# Designing a nanobody against a DUF1874 protein

The target is the DUF1874 domain-containing protein of Methylovulum psychrotolerans, or possibly one domain of it.

Target sequence: MCAQKPLTYIINSPILTNYGIWSFDGPLSVEAAKTFLADSFISAVGHTATAQFLSQLLGISISANRVQITLAPGDRALVLCLKTRLQEGRVLNAEEMAVIPYEIGLITRRQ

Starting nanobody: DVQLVESGGGLVQPGGSLRLSCAASESISNLFHMAWYRQGPGEQRELVAVIYNDGRKLYADSVKGRFTISRDNAKNMVYLLMSNLRPEDTAVYYCNRGDNGPWGQGTQVTVSS

In silico complex, binder last:
Amino acid sequence: MCAQKPLTYIINSPILTNYGIWSFDGPLSVEAAKTFLADSFISAVGHTATAQFLSQLLGISISANRVQITLAPGDRALVLCLKTRLQEGRVLNAEEMAVIPYEIGLITRRQ
Amino acid sequence: DVQLVESGGGLVQPGGSLRLSCAASESISNLFHMAWYRQGPGEQRELVAVIYNDGRKLYADSVKGRFTISRDNAKNMVYLLMSNLRPEDTAVYYCNRGDNGPWGQGTQVTVSS
Repeated sequence: MCAQKPLTYIINSPILTNYGIWSFDGPLSVEAAKTFLADSFISAVGHTATAQFLSQLLGISISANRVQITLAPGDRALVLCLKTRLQEGRVLNAEEMAVIPYEIGLITRRQ
Repeated sequence: DVQLVESGGGLVQPGGSLRLSCAASESISNLFHMAWYRQGPGEQRELVAVIYNDGRKLYADSVKGRFTISRDNAKNMVYLLMSNLRPEDTAVYYCNRGDNGPWGQGTQVTVSS
């Protein structure tokens, strides 16, 4: 019997592209988020400024990568949730992001 | 610490192919995933491909369809087969377990006519 470890990601948008049963937990403290990422993870954060902000916030090197991910049952992703509405297409630098209210959530694909 | 040694880089013409190799100092079967990254001149390091211990693979949009990642757990090797190379693929290529170092020396790939 072979148990597979869930894949762990960090992302900057809670967009679900697969049907399934999902949980969305949070808000997590910064310390809980750091603990969640302490093992291993892959960044699917697509913008450099967001990756820089998250790196400073979490004290962990997080790269900007343009990849399309699909979560299988059991997979999890930390998601940065900005608590404001931005103009469509606006990309913030890290300093601008630091003044915007945010939360960190956890998306898990259950089924 | 796991030591990772990249090799197989070189100078190649556009449209050409190279296979990069990553030798690990410890068994890679203990690792949840292995990945290739690259850093071009004046650019930040970016993810190229991931292979997970269950065989799933992930590719950056810029290389999907052209690059293939594979692993040989018995030899503690991870490979990146690069095909249809373009000048924008010019970079130092690194293998790693993800964003959290440590990083090796890398292997230079230069695509130039």

Nothing here has been measured: all structures and effects on binding are computed predictions.

## Y59H/D99F

Binder D99, in CDR3, lies against target F41 and hydrogen-bonds to target S63, while binder Y59 grazes target V67. What does Y59H/D99F do?

Predicted binding is much weaker than for the reference (the best design so far, here the starting nanobody). The mutant has no reliable pose. Phenylalanine cannot make aspartate's side-chain hydrogen bonds, though either substitution could be responsible.

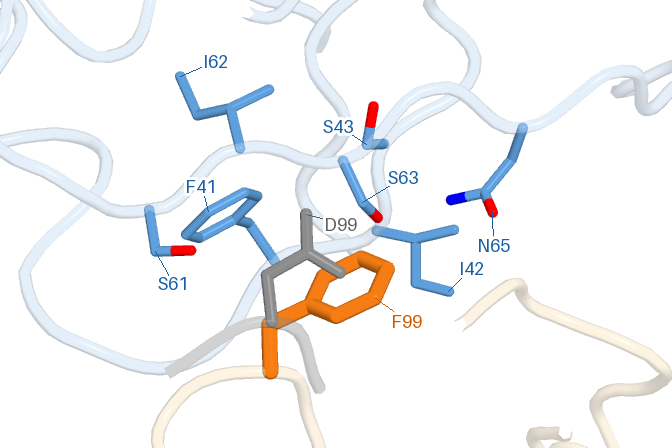
D99F, with the old side chain gray, the new one orange, and target residues including F41 and S63 blue. These views use one predicted model apiece and draw its polar contacts as dashes; some don't hold up in repeat predictions, and the text doesn't count them.

## H33F

In CDR1, binder H33 rests on target S40 and I42. How does a nonpolar ring fare here?

It comes out behind in the prediction. No dependable pose emerges, so the contacts cannot explain why.

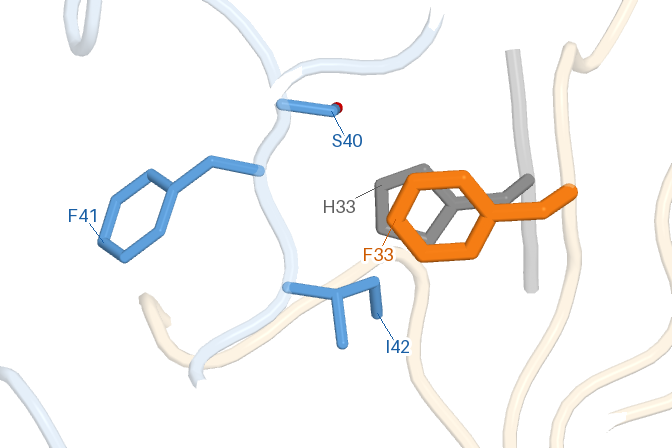
H33F beside target S40, F41 and I42.

## L58V/G98H

Binder L58, in CDR2, meets target V67 and I69, and binder G98 brushes target F41. What if the first shrinks and the second grows?

The mutant falls far behind in the prediction, its placement uncertain. Valine may not reach the hydrophobic pair, or histidine may crowd CDR3.

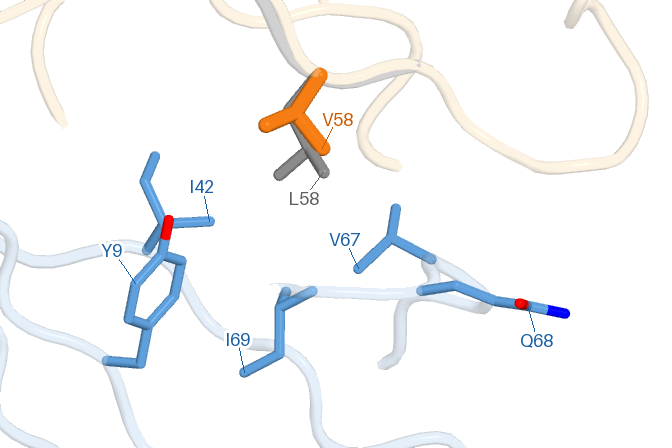
L58V, laid onto the earlier design's pose, near target Y9, V67 and I69.

## H33F/D99E

Binder H33 touches target S40 and I42, and binder D99 engages target F41 and S63. What happens when H33F is paired with a longer acid at 99?

Predicted binding is stronger, and this mutant becomes the reference. F33 adds contact with target F41, while E99 keeps both hydrogen bonds to target S63 and now also rests against it. Since H33F alone falls behind, D99E makes the difference here. Its extra methylene may let both residues settle around target F41.

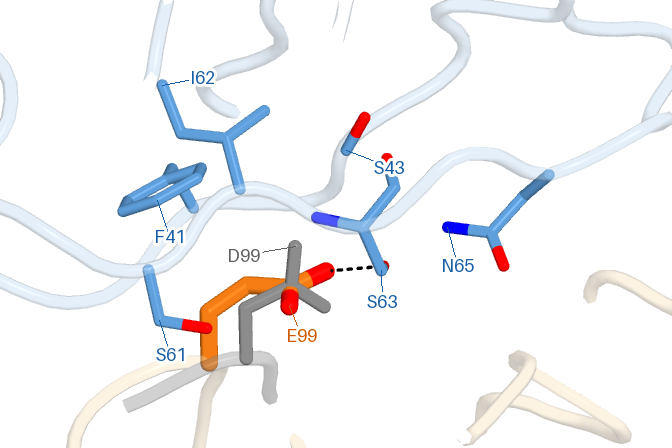
D99E near target F41, I62 and S63.

## R56Y/Y59V

In CDR2, binder R56 leans on target L7 and forms a salt bridge with target D75. Binder Y59 skims target V67. How does R56Y/Y59V compare?

Predicted binding is far weaker, with no trustworthy pose. Losing the charge that pairs with target D75 is a plausible cause, although Y59V may contribute.

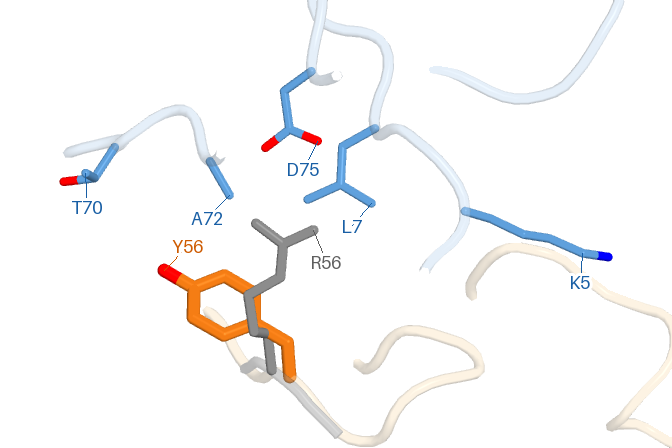
R56Y, laid onto the earlier design's pose, near target L7 and D75.

## F32S/R56W/Y59W

Binder F32 lies along target K5, R56 contacts target L7 and D75, and Y59 just reaches target V67. What follows from a serine and two tryptophans?

The prediction puts this mutant far behind and cannot place it reliably. A lost ring at 32, a lost salt bridge or the added bulk could each matter.

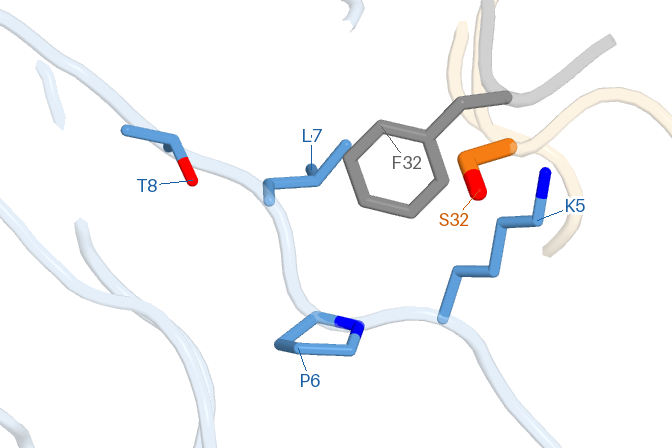
F32S beside target K5, P6 and L7.

## F33Y/Y52W/R56Y

Binder F33 covers target S40 to I42, Y52 touches target L7 and hydrogen-bonds to target Y9, and R56 pairs with target D75. What does F33Y/Y52W/R56Y bring?

Much weaker predicted binding results, and the pose is unresolved. The salt bridge is again impossible, and the larger side chains at 33 and 52 may fit poorly.

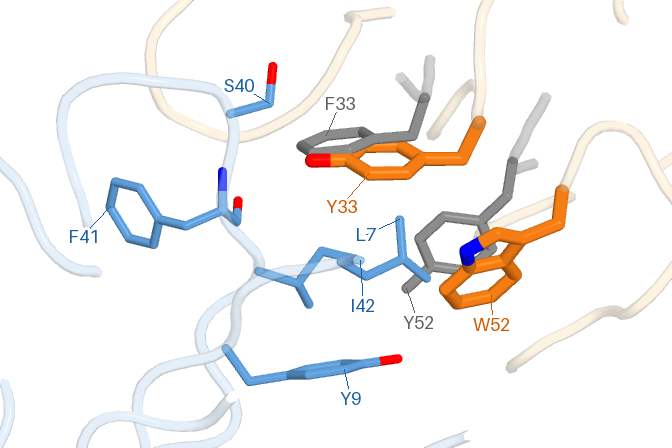
F33Y and Y52W with target L7, Y9, S40, F41 and I42.

## E99I

Binder E99 sits against target F41 and hydrogen-bonds to the backbone and side chain of target S63. How does hydrophobic isoleucine do?

It lands far behind in the prediction, without a convincing pose. Isoleucine has no polar side-chain atoms, which suggests that packing alone cannot replace those hydrogen bonds.

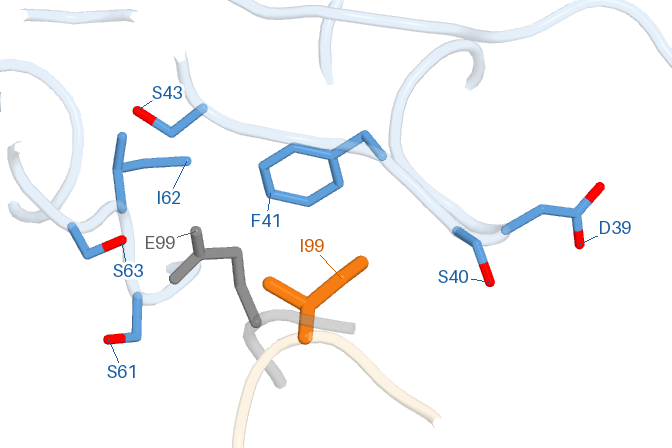
E99I near target F41 and S63.

## F32W/Y59D

Binder F32 contacts target K5, while Y59 hardly meets target V67. What comes of a larger ring at 32 and an acid at 59?

Predicted binding is about the same, so the reference stays. W32 reaches target L7 and S40 as well as K5, to no evident net benefit. D59 remains at the fringe, which may be why it is tolerated.

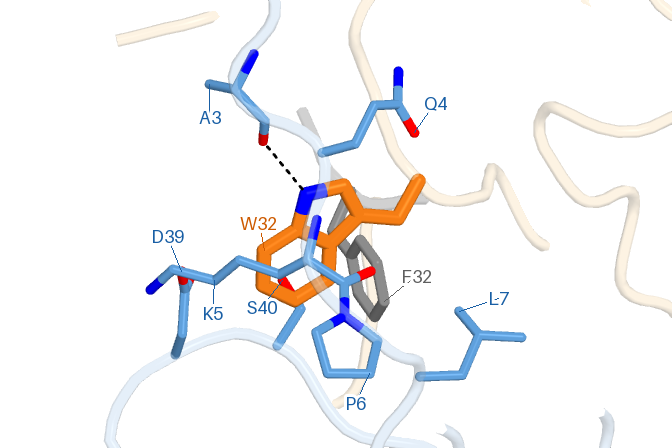
F32W near target K5, L7 and S40.

## D54E/R56N

Binder D54 rests on target Q4, and R56 on target L7 while pairing with target D75. What is the effect of D54E/R56N?

Predicted binding weakens sharply, leaving no reliable pose. Short, neutral asparagine cannot form the salt bridge, a likely cost, though D54E is not tested separately.

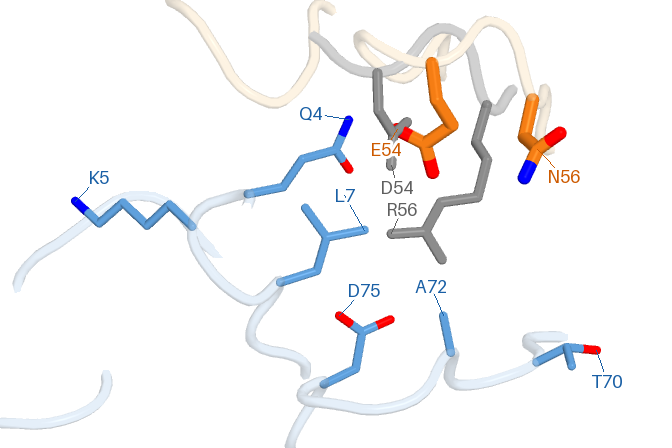
R56N and D54E near target Q4, L7 and D75.

## R97K

Binder R97, in CDR3, hydrogen-bonds through its backbone to target S40. Does lysine change anything?

The prediction is essentially level, and the reference keeps R97. K97 makes the same bond, as one might expect when the main chain supplies it.

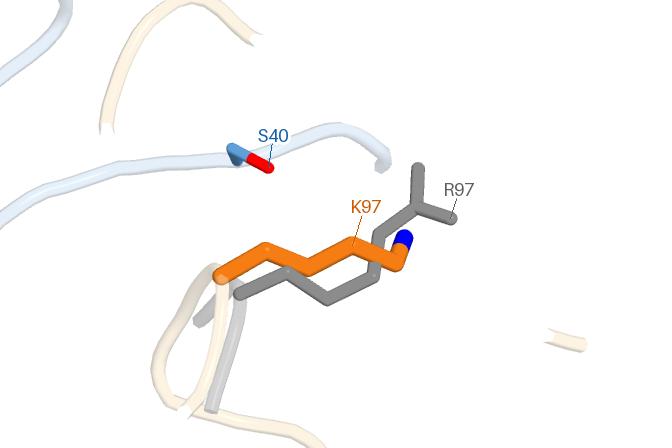
R97K beside target S40.

## E99Q

Binder E99 contacts target F41 and bonds twice to target S63. What about glutamine, similar in shape but neutral?

This mutant comes out far behind in the prediction, with no settled pose. Length alone seems insufficient: a charged carboxylate, with two acceptor oxygens, probably suits target S63 better than an amide does.

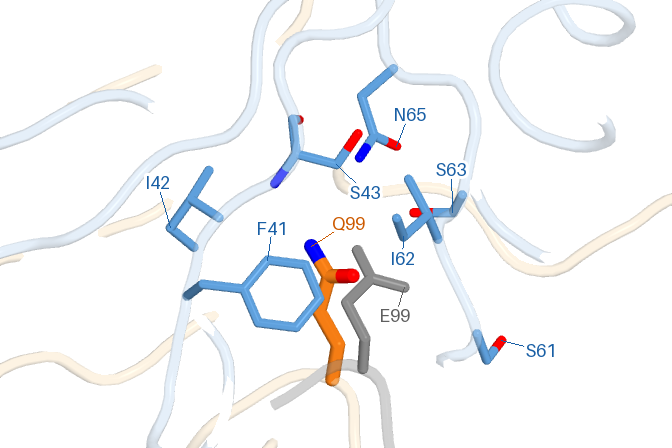
E99Q near target F41, I62 and S63.

## F32P/F33L/Y52I

Binder F32 touches target K5, F33 spans target S40 to I42, and Y52 meets target L7 and Y9. What if all three become aliphatic?

The mutant comes out ahead in the prediction and is the new reference. P32 grazes target L7 and S40, L33 contacts target S40 and I42, and I52 keeps target L7 but loses the hydrogen bond to target Y9.

Elsewhere, binder L58 moves from target V67 and I69 to target Y9, binder L47 reaches target I42, and binder R56 gains a hydrogen bond to the backbone of target T70. Smaller side chains may let the nanobody reseat, but no single substitution can be credited.

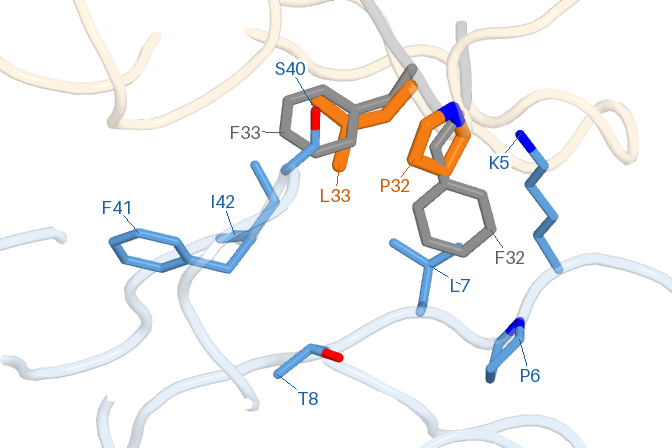
F33L and F32P near target K5, L7, S40 and I42.

## N53R/D54N/L58Y

Binder N53 brushes target Q4 and K5, D54 brushes target Q4, and L58 now lies against target Y9. How does N53R/D54N/L58Y fare?

Its predicted binding is much weaker and its placement doubtful. Tyrosine may be too bulky at 58, or the more positive CDR2 may be unwelcome near target K5.

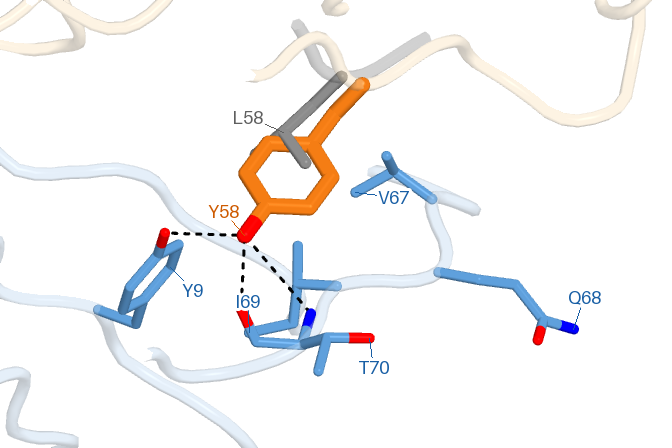
L58Y near target Y9, V67 and I69.

## L33F

Binder L33 sits on target S40 and I42. What happens if phenylalanine returns, now alongside binder P32 and I52?

Predicted binding is stronger, and L33F joins the reference. The ring touches target L7, S40, F41 and I42, probably filling this patch better than leucine. Binder D61 gains packing against target R66, and E99 against target S63, while binder L47 leaves target I42.

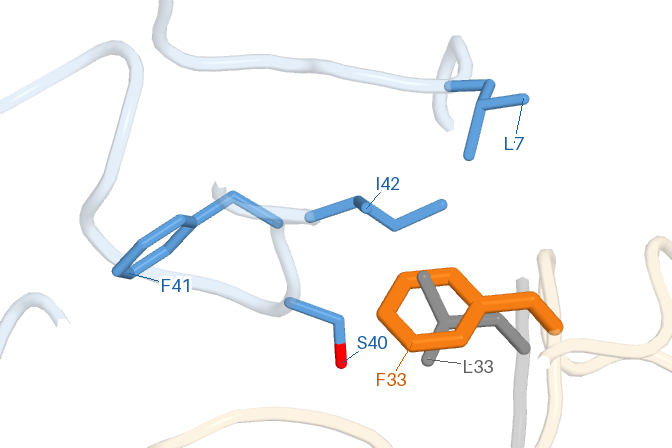
L33F with target L7, S40, F41 and I42.

## P32Y/R56H/N100V

Binder P32 skims target K5 and L7, R56 bonds to target T70 and D75, and N100 lightly touches the target around D39 and F41. Where does P32Y/R56H/N100V land?

It ends up far behind in the prediction, with no dependable pose. Histidine is probably too short and too seldom charged to replace arginine, though the other substitutions may share the blame.

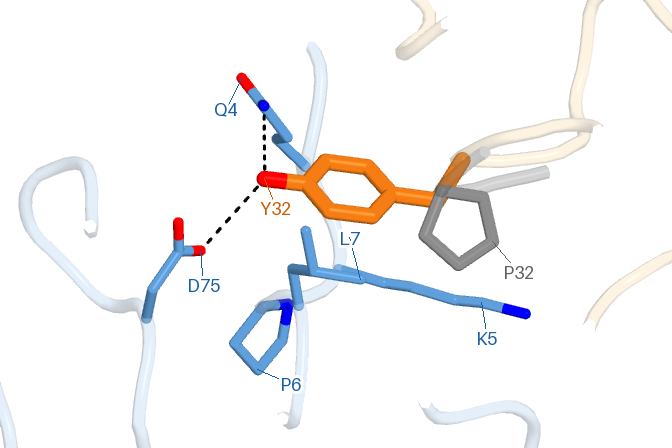
P32Y near target K5, L7 and D75.

## F33H/M34V/I52Y

Binder F33 covers target L7 and S40 to I42, I52 touches target L7, and M34 has no steady target contact. What if 33 and 52 revert to their starting residues, together with M34V?

Predicted binding is weaker, so the reference stands. Y52 regains its hydrogen bond to target Y9, and binder E99 adds a backbone bond to target F41. However, H33 loses target L7, binder R97 loses its bond to target S40, and binder D61 no longer rests against target R66. These losses may outweigh the gains, and M34V could act indirectly.

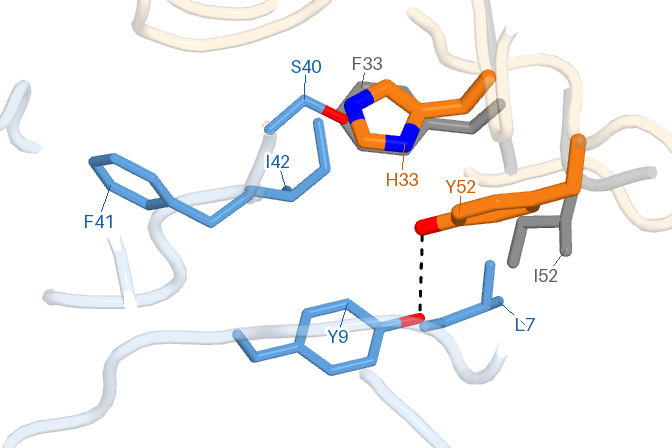
F33H and I52Y with target L7, Y9, S40, F41 and I42.

## F32P/H33F/Y52I/D99E

The best design overall carries these four substitutions, and its predicted binding is far stronger than the starting nanobody's, with a confidently modelled interface.

Final sequence: DVQLVESGGGLVQPGGSLRLSCAASESISNLPFMAWYRQGPGEQRELVAVIINDGRKLYADSVKGRFTISRDNAKNMVYLLMSNLRPEDTAVYYCNRGENGPWGQGTQVTVSS

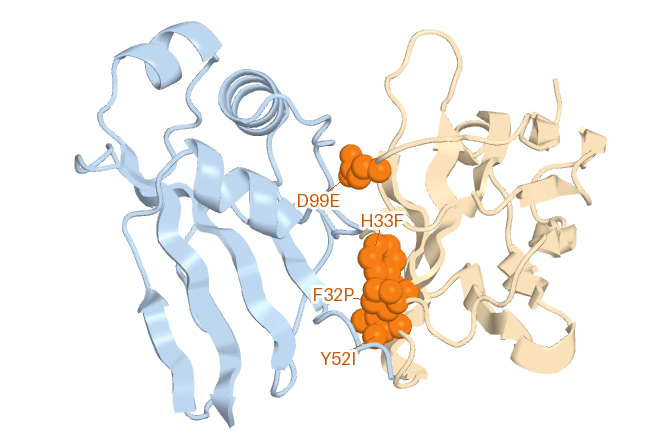
The final complex, with the target pale blue, the binder pale orange, and side chains that differ from the start as orange spheres.

The predictions favor glutamate at binder position 99, bonding to target S63 and resting on target F41 and I62. With it in place, they favor phenylalanine at 33, spanning target L7 and S40 to I42, accompanied by compact P32 and I52.

Other binder residues complete the interface: R56 bonds to target D75 and T70, hydrophobic V50 and L58 meet target I42 and Y9, and L47, D61 and R97 use their backbones to bond to target N65, R66 and S40, respectively.

The predictions argue against isoleucine or glutamine at 99. They also favor keeping R56 and L58, since every mutant replacing either falls far behind, though always with other substitutions present. Extra contacts alone do not guarantee stronger predicted binding.